Mutating an antibody Fv against the putative esterase Rv1847

The starting design was an antibody Fv, with a heavy chain (HC) and a light chain (LC), modelled against the bacterial putative esterase Rv1847.

Target: MQPSPDSPAPLNVTVPFDSELGLQFTELGPDGARAQLDVRPKLLQLTGVVHGGVYCAMIESIASMAAFAWLNSHGEGGSVVGVNNNTDFVRSISSGMVYGTAEPLHRGRRQQLWLVTITDDTDRVVARGQVRLQNLEARP

Starting design: VH: EVQLQQSGAELVRPGALVKLSCKASGFTSDRLQFHWVKQRPEQGLEWIGWIFLELGILIYDPRFRGKASITADTSSNTAYLQLSSLTSEDAAVYYCATDDAEERVVMQYWGQGTTLTVSA VL: DIQMTQSPSSLFASLGGKVTITCKASQDIDDYLAWFQHKPGKGPRLLIHYASTLQPGIPSRFSGSGSGRDYSFSISNLEPEDIATYYCLQYYSLHTFGGGTKLEIK

This is the structural model for those sequences.
């Protein structure tokens, strides 16, 4: 068990699109990331459940930030870009909080593969996706 | 040309707090990352933690949580290590280091070290 | 947390000889391993990164090898300036130094 001097308050990480979604990171490091999002009416699709694209965007952002942190944690520098996002939608919800957790499947010098799981307040899976990312060289 | 200049030796009393500094110069990259490393003669080198200024990522080895606090000032390219509630176990030489992001090399550049003595 | 076991803790060797130091990680670290030389009064000096890549300016008598969890570092044709303490570092997940190997030359 890990004591929490860095408790799960939202991190001071600002990404414009994440801000529009209401996505807030609570943990971010080279070996994983955690984020949360409050489901608001603007995030719903025509029949009143969360739009699947919201989960795709959450999964993309959470994976990308974890991958970026890993790439930059050991001297390789640079950035990452997503090259594939394969997301399955498992459970419909209309309200409440959702939580995303990234864990690495593969981290290499050229590419990374991350698994992101989105859960609801009762720890049930709502969506899950794999994101493949390309590592890019640091700008000169 | 690339240099890390650390603050001078410190002599402090048990229970006190100390703040050590490390100033980077001669770098061409904006993506500075600072590591802090503790060296005791009998215990070797211990990685304390790392700060990546661009994203505000701050990671500690679990053994140093609650003991060490790492901060930085981007305007002066200076990193800081604050140690609290000092005991004899904290007496050591403390190093800062940075990666060479351009050559993609971990902990390529090191400061000269700061000796911390904790008097009984 | 990745633990590093470095062996031996100390060595005595002759000028012109060869020594080998090993590091074992508690899990696969995919060649994210570096070797440092540390002399009293100076900061550590990076010799090898990514398991086997020799830094510019480091003599070819220094070498690194290994993969997965098991890594080795060797110095051939030992010279008096090689008297130092040597450390491995894993940097795959966070950073962990090995316990160090103190090299003395008789």
């Amino acid at each position: 068990m890990q004591p929490s001097p860095d408790s799960p308050a939202p991190l001071n990480v600002t990404v414009p699109f994440d801000s529009e979604l209401g996505l807030q990171f609570t943990e971010l490091g080279p070996d994983g990331a955690r984020a949360q999002l409050d489901v608001r009416p603007k995030l719903l699709q025509l029949t009143g459940v969360v739009h699947g694209g919201v989960y795709c965007a959450m999964i993309e952002s959470i994976a990308s930030m974890a991958a970026f942190a890993w790439l930059n944690s050991h001297g390789e520098g640079g950035s990452v870009v997503g090259v594939n996002n394969n997301t399955d939608f498992v459970r419909s919800i209309s309200s409440g909080m959702v939580y995303g957790t990234a864990e690495p499947l593969h981290r290499g010098r050229r590419q990374q593969l991350w698994l992101v799981t989105i859960t609801d307040d009762t720890d049930r899976v709502v969506a899950r996706g794999q994101v493949r990312l390309q590592n890019l060289e640091a700008r000169p | 040309e690339v240099q890390l200049q650390q603050s001078g030796a410190e002599l402090v009393r048990p229970g006190a707090l100390v703040k050590l500094s490390c100033k980077a110069s001669g770098f061409t990259s904006d993506r500075l990352q600072f590591h802090w490393v503790k060296q005791r003669p009998e215990q070797g080198l211990e990685w304390i933690g790392w700060i990546f200024l661009e994203l505000g990522i701050l990671i500690y080895d679990p053994r140093f949580r609650g003991k060490a606090s790492i901060t930085a000032d981007t305007s002066s390219n200076t990193a800081y290590l604050q140690l609290s509630s000092l005991t004899s176990e904290d007496a050591a030489v403390y190093y800062c280091a940075t990666d060479d992001a351009e050559e993609r090399v971990v902990m390529q550049y090191w400061g000269q070290g700061t000796t911390l003595t904790v008097s009984a | 947390d990745i633990q590093m076991t470095q062996s031996p803790s100390s060595l005595f060797a002759s000028l012109g000889g060869k020594v080998t130091i090993t590091c074992k990680a508690s899990q696969d670290i995919d060649d994210y391993l570096a070797w440092f030389q540390h002399k009293p009064g100076k900061g550590p000096r990076l010799l090898i990164h990514y398991a086997s890549t020799l830094q510019p300016g480091i003599p070819s008598r220094f070498s690194g090898s290994g993969s997965g969890r098991d890594y080795s570092f060797s110095i051939s044709n030992l010279e008096p300036e090689d008297i130092a303490t040597y450390y491995c570092l894993q940097y795959y997940s966070l950073h962990t130094f090995g316990g160090g190997t103190k090299l003395e030359i008789k």

All structures were computer models, and the effects on binding were predicted from them rather than measured. Numbering is sequential along each chain, and residues without an HC or LC label belong to the target.

The Fv sat over the target helix containing F68 and N72 and the loop that followed it. HC W50 and HC F52 of CDR-H2 lay against the helix, while CDR-H3 ran along H74, G75 and E76. The light chain brought tyrosines against W70, H74, R107 and R109, and formed hydrogen bonds to D31 and the S73 backbone.

1. The first candidate combined HC R104K and HC V106I, and predicted affinity rose. The arginine had formed a salt bridge with E76 but lay near the like-charged R109. Lysine stayed against E76 and paired with E137 instead, possibly easing that repulsion, while isoleucine kept valine's contact with H74. This candidate became the current lead.

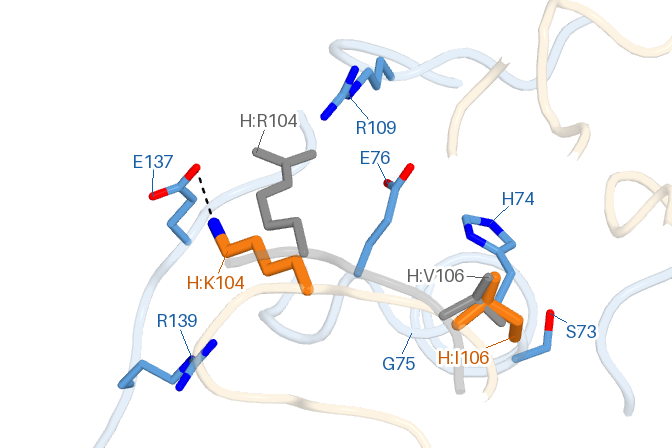
HC R104K and HC V106I near H74, E76, R109 and E137, with old side chains gray, new ones orange and target residues blue. Throughout, dashed lines are the polar contacts of just the one model drawn; the text counts only contacts that most of the models share.

2. With HC A101L and HC K104G, predicted affinity was higher. Leucine reached G75 and G77, where alanine had made no lasting contact, while the new glycine gave up the E137 salt bridge. Target glycines leave backbone exposed for a side chain to cover, so the added packing may have outweighed the loss. Both mutations were kept.

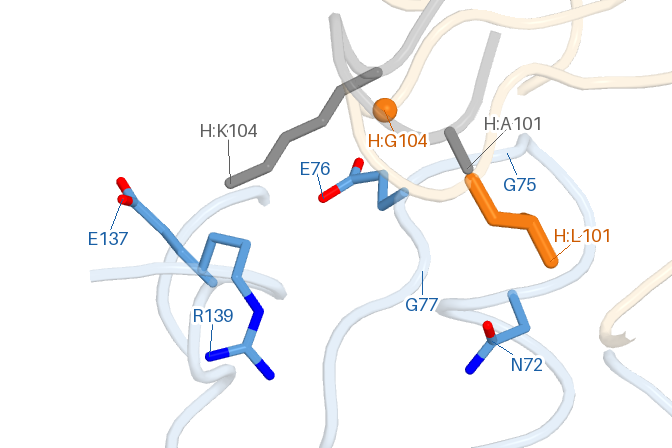
HC A101L and HC K104G beside G75, E76, G77 and E137.

3. HC D100S, HC G104P and LC Y91W together made predicted affinity fall sharply. The HC residues had only grazed the target loop, whereas LC Y91 had rested on H74. The candidate could not be placed reliably, so crowding by tryptophan or distortion of CDR-H3 remained conjecture. The current lead stood.

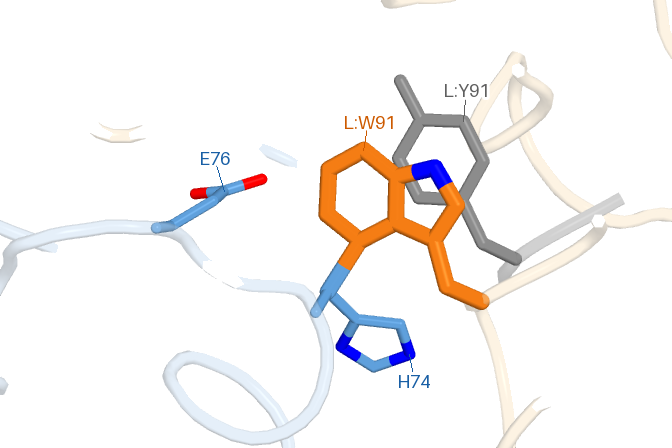
LC Y91W with target H74 and E76.

4. Predicted affinity was lower for HC L55Y with HC G104T. The CDR-H2 leucine had touched the hydrophobic patch of L28, M65 and F68, but tyrosine met only F68, perhaps because its ring fitted less well. Threonine added packing against E76, and HC R31 lost its hydrogen bond to N72. Neither mutation was retained.

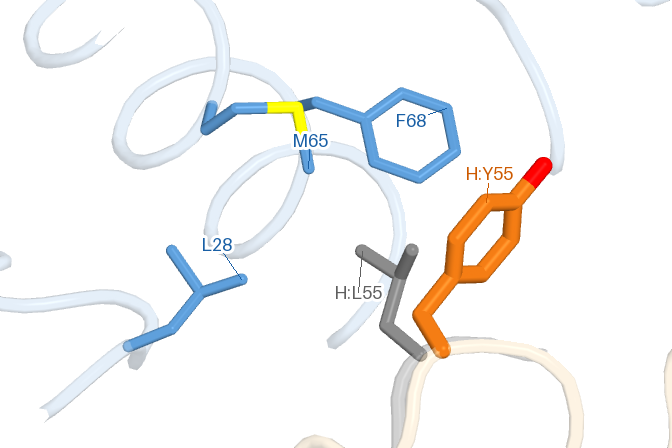
HC L55Y beside L28, M65 and F68.

5. When HC R31Q was paired with HC I106A, predicted affinity fell. Glutamine in CDR-H1 did not reproduce arginine's hydrogen bonds to N72 and the G77 backbone, and the small alanine scarcely reached H74. Light-chain hydrogen bonds to the backbones of S73 and R107 also disappeared. Either mutation could have been responsible, and both were dropped.

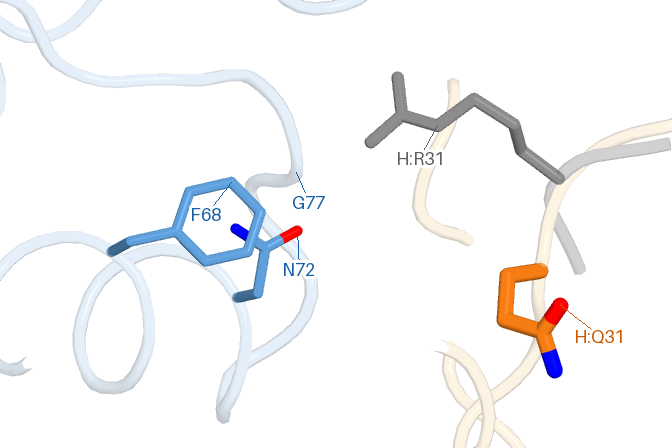
HC R31Q near F68, N72 and G77.

6. HC L55N and LC L94Y gave higher predicted affinity. Asparagine surrendered most of leucine's hydrophobic contact, but the Fv shifted, bringing HC I57 onto M65 and F68 and HC I59 onto L28. In CDR-L3, tyrosine lay against P30, a favorable partner for an aromatic ring, where leucine had merely brushed D31. These gains apparently offset some lost contact with N72 and S73, and the candidate became the current lead.

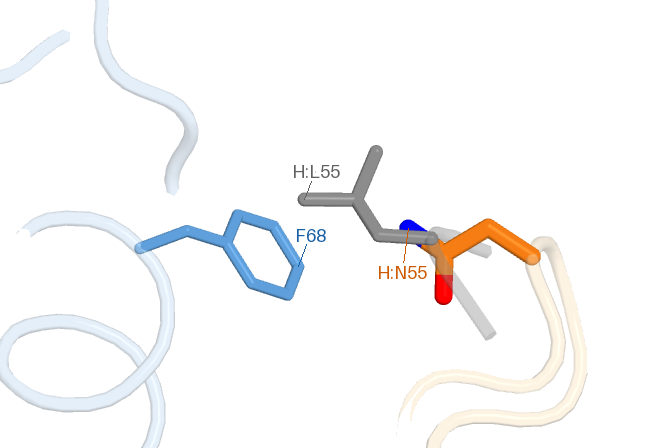
HC L55N beside F68, with the old binder laid onto the new pose.

7. For LC Y32R with LC S93K, predicted affinity was far lower. The mutations removed a ring that lay on H74 and a small hydrogen-bonding partner for D31. No dependable binding arrangement emerged, although added positive charge near R107 and R109 was a possible cause. The pair was discarded.

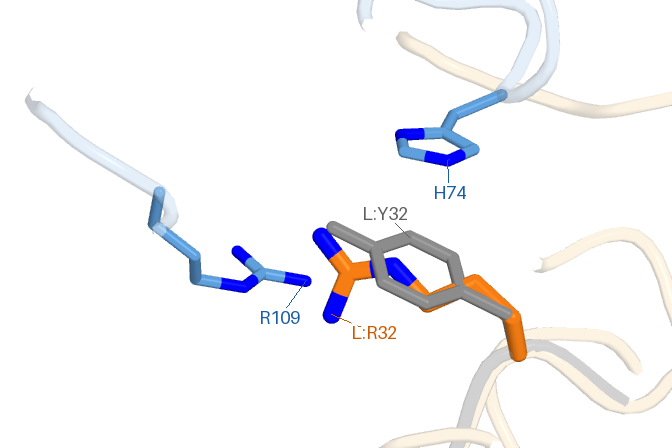
LC Y32R near H74 and R109, with the candidate laid onto the earlier design's pose.

8. The next candidate carried HC D100G, HC I106L and LC Y32F, and predicted affinity fell steeply. Leucine met H74 more fully, and phenylalanine added W70 and R109 to its position's H74 contact, so local packing did not explain the result. Elsewhere, HC L101 left G75 and HC R65 lost a salt bridge with E27. Glycine might have loosened CDR-H3, even though the aspartate had hardly touched the target. The current lead was unchanged.

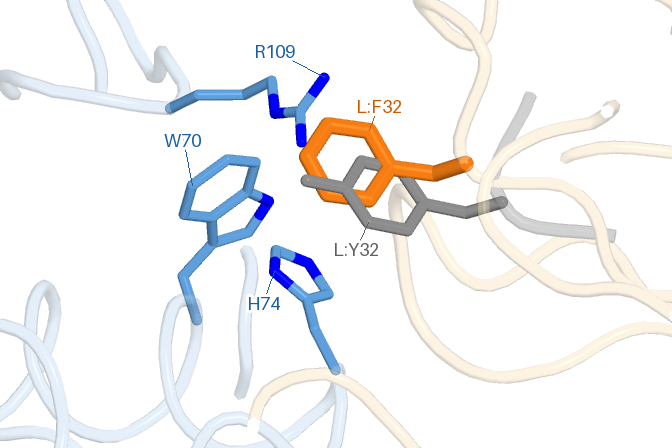
LC Y32F among W70, H74 and R109.

9. LC Y94L and LC H95N left predicted affinity much lower, and were rejected. Tyrosine had covered P30, and histidine had both leaned on S73 and hydrogen-bonded to its backbone. The new interface could not be modelled with confidence. Because earlier leads had tolerated LC L94, suspicion fell on the loss of histidine, though that mutation was not tested alone.

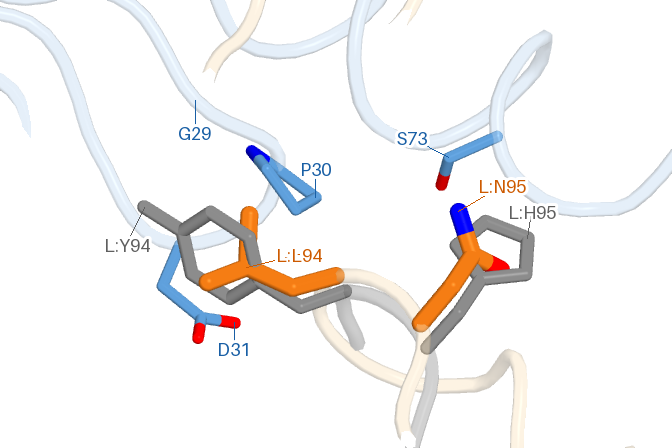
LC Y94L and LC H95N near P30, D31 and S73.

10. Predicted affinity fell markedly with HC I106E and LC S93G. Isoleucine had lightly touched S73, H74 and G75, and serine had hydrogen-bonded to D31. Partly burying a charge while removing that hydroxyl could be costly, but there was no trustworthy model to confirm it. Neither mutation went forward.

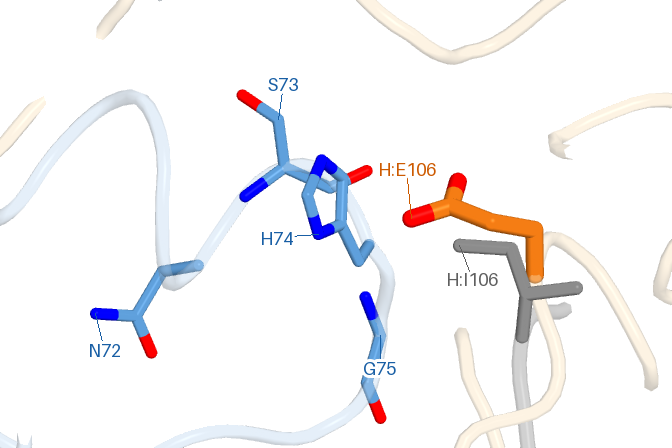
HC I106E beside N72, S73, H74 and G75.

11. Combining HC G104F, LC Y94H and LC H95N resulted in far lower predicted affinity. A bulky ring replaced glycine beside the target loop, and the partners of P30 and S73 both changed. The Fv's placement was again uncertain. Sharing LC H95N with candidate 9 strengthened the case against that mutation without proving it, and the current lead remained.

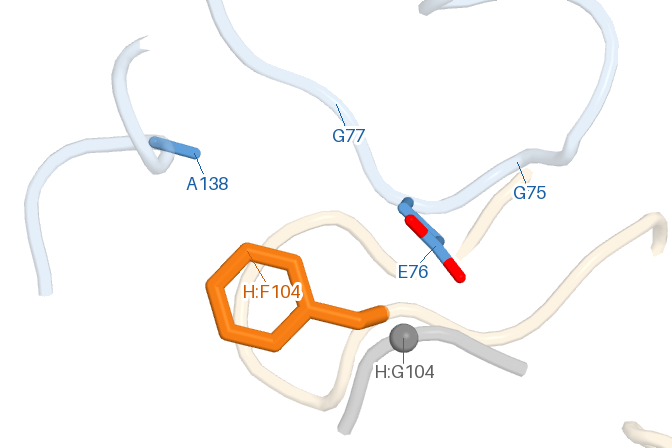
HC G104F near G75, E76, G77 and A138.

12. With HC Q33I, HC G104K and HC Q108K, predicted affinity rose. HC K104 restored packing on E76 and the E137 salt bridge, now alongside HC L101, and HC V105 regained its backbone hydrogen bond with G75. Isoleucine gave up glutamine's hydrogen bond to the N72 backbone, while HC position 108 had no persistent contact before or after. HC K104 offered the most visible explanation, but its effect was not isolated. All three mutations entered the current lead.

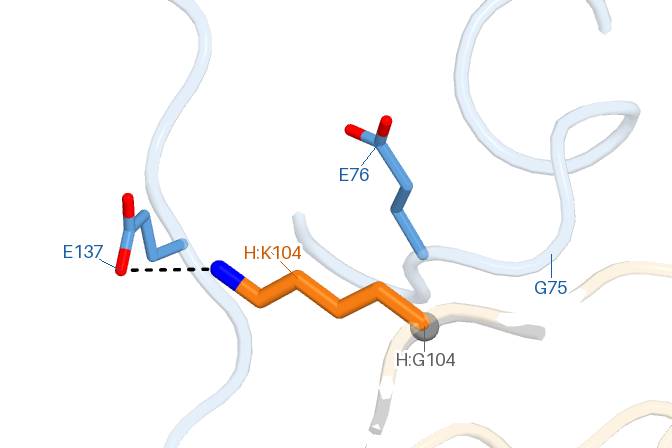
HC G104K with G75, E76 and E137.

13. A candidate bearing HC K104R and LC Y94H had lower predicted affinity and was set aside. Arginine preserved the contacts with E76 and E137, and histidine still lay on P30. However, the backbone hydrogen bond between HC V105 and G75 was lost, suggesting that similar side-chain contacts concealed a poorer fit between the loops.

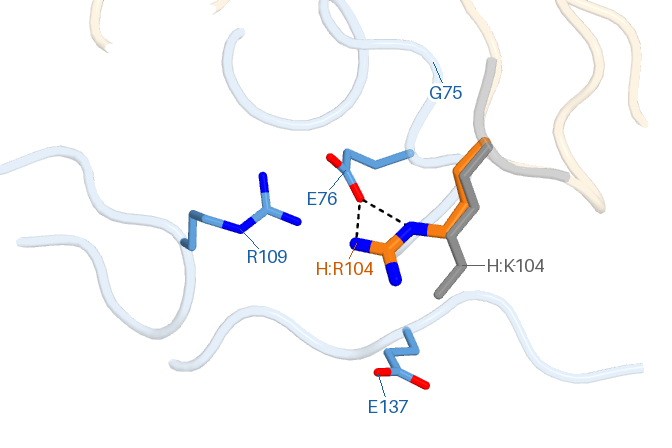
HC K104R near G75, E76, R109 and E137.

14. HC I33F and HC I59L brought a large fall in predicted affinity. Phenylalanine reached F68 and N72, where isoleucine had only skimmed N72, and HC position 59 exchanged L28, G29 and A69 for P30 and S73. The Fv shifted, and HC D99 and HC L101 came off G75. The new contacts seemed to come at the expense of the established fit, and both mutations were abandoned.

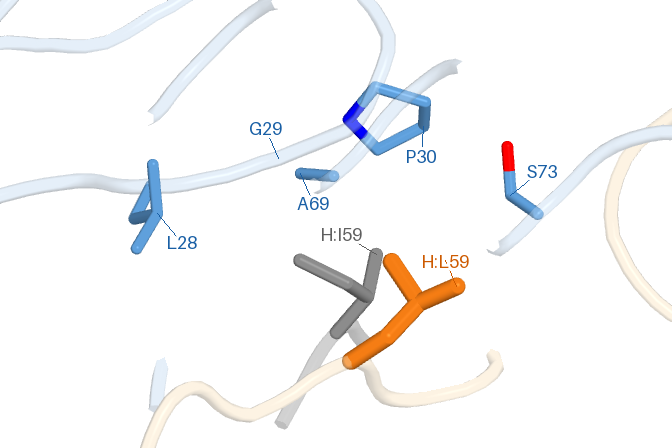
HC I59L among L28, G29, P30, A69 and S73.

15. After HC I33S and HC L101A, predicted affinity was lower. Serine lost the marginal contact with N72, and alanine was too short to cover G75 and G77 as leucine had. This agreed with candidate 2 in suggesting a role for HC L101, although both comparisons included another mutation. The current lead was kept.

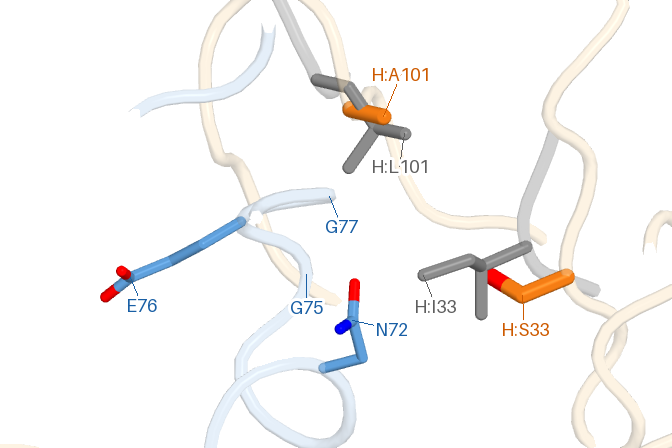
HC L101A and HC I33S near N72, G75, E76 and G77.

16. HC W50Y, HC D99N and HC K104F yielded much lower predicted affinity. Tyrosine touched S73 but lacked tryptophan's reach to N72, and asparagine made only faint contact with the target loop. Phenylalanine spread over E76, G77 and A138 but could not form the E137 salt bridge, and it may have displaced HC L101, which left G75 and G77. None was adopted.

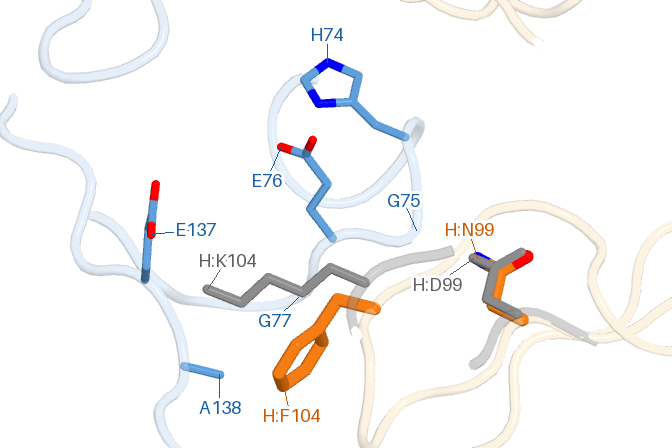
HC K104F and HC D99N near G75, E76, G77, E137 and A138.

Candidate 12 was the best overall, with far higher predicted affinity than the starting design. It carried HC Q33I, HC L55N, HC A101L, HC R104K, HC V106I, HC Q108K and LC L94Y, and its interface was modelled with confidence.

Final design: VH: EVQLQQSGAELVRPGALVKLSCKASGFTSDRLIFHWVKQRPEQGLEWIGWIFLENGILIYDPRFRGKASITADTSSNTAYLQLSSLTSEDAAVYYCATDDLEEKVIMKYWGQGTTLTVSA VL: DIQMTQSPSSLFASLGGKVTITCKASQDIDDYLAWFQHKPGKGPRLLIHYASTLQPGIPSRFSGSGSGRDYSFSISNLEPEDIATYYCLQYYSYHTFGGGTKLEIK

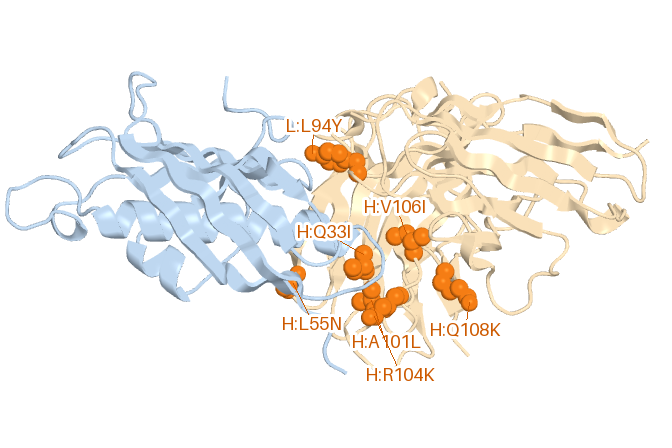
The final complex, with the target pale blue, the binder pale orange and side chains that differ from the start as orange spheres.

Against this target, the predictions favored aromatic residues at HC 50 and HC 52 on the helix, with isoleucines at HC 57 and HC 59 covering the hydrophobic surface around L28, M65 and F68. Along the target loop, they favored leucine at HC 101 over G75 and G77, lysine at HC 104 reaching E137, a backbone hydrogen bond from HC V105 to G75, and isoleucine at HC 106 beside H74. In the light chain, the preferred arrangement placed tyrosines against P30, W70, H74 and R109, with LC D30 pairing with R109, LC S93 bonding to D31 and LC H95 to the S73 backbone.

The predictions disfavored combinations that replaced LC Y32, LC S93, LC H95 or HC D100, shortened HC L101, put alanine or a negative charge at HC 106, or introduced aromatic bulk at HC 33, HC 55 or HC 104. Since mutations always came in groups, these preferences were inferences, but they repeatedly pointed toward preserving a close fit along the loop from H74 to G77.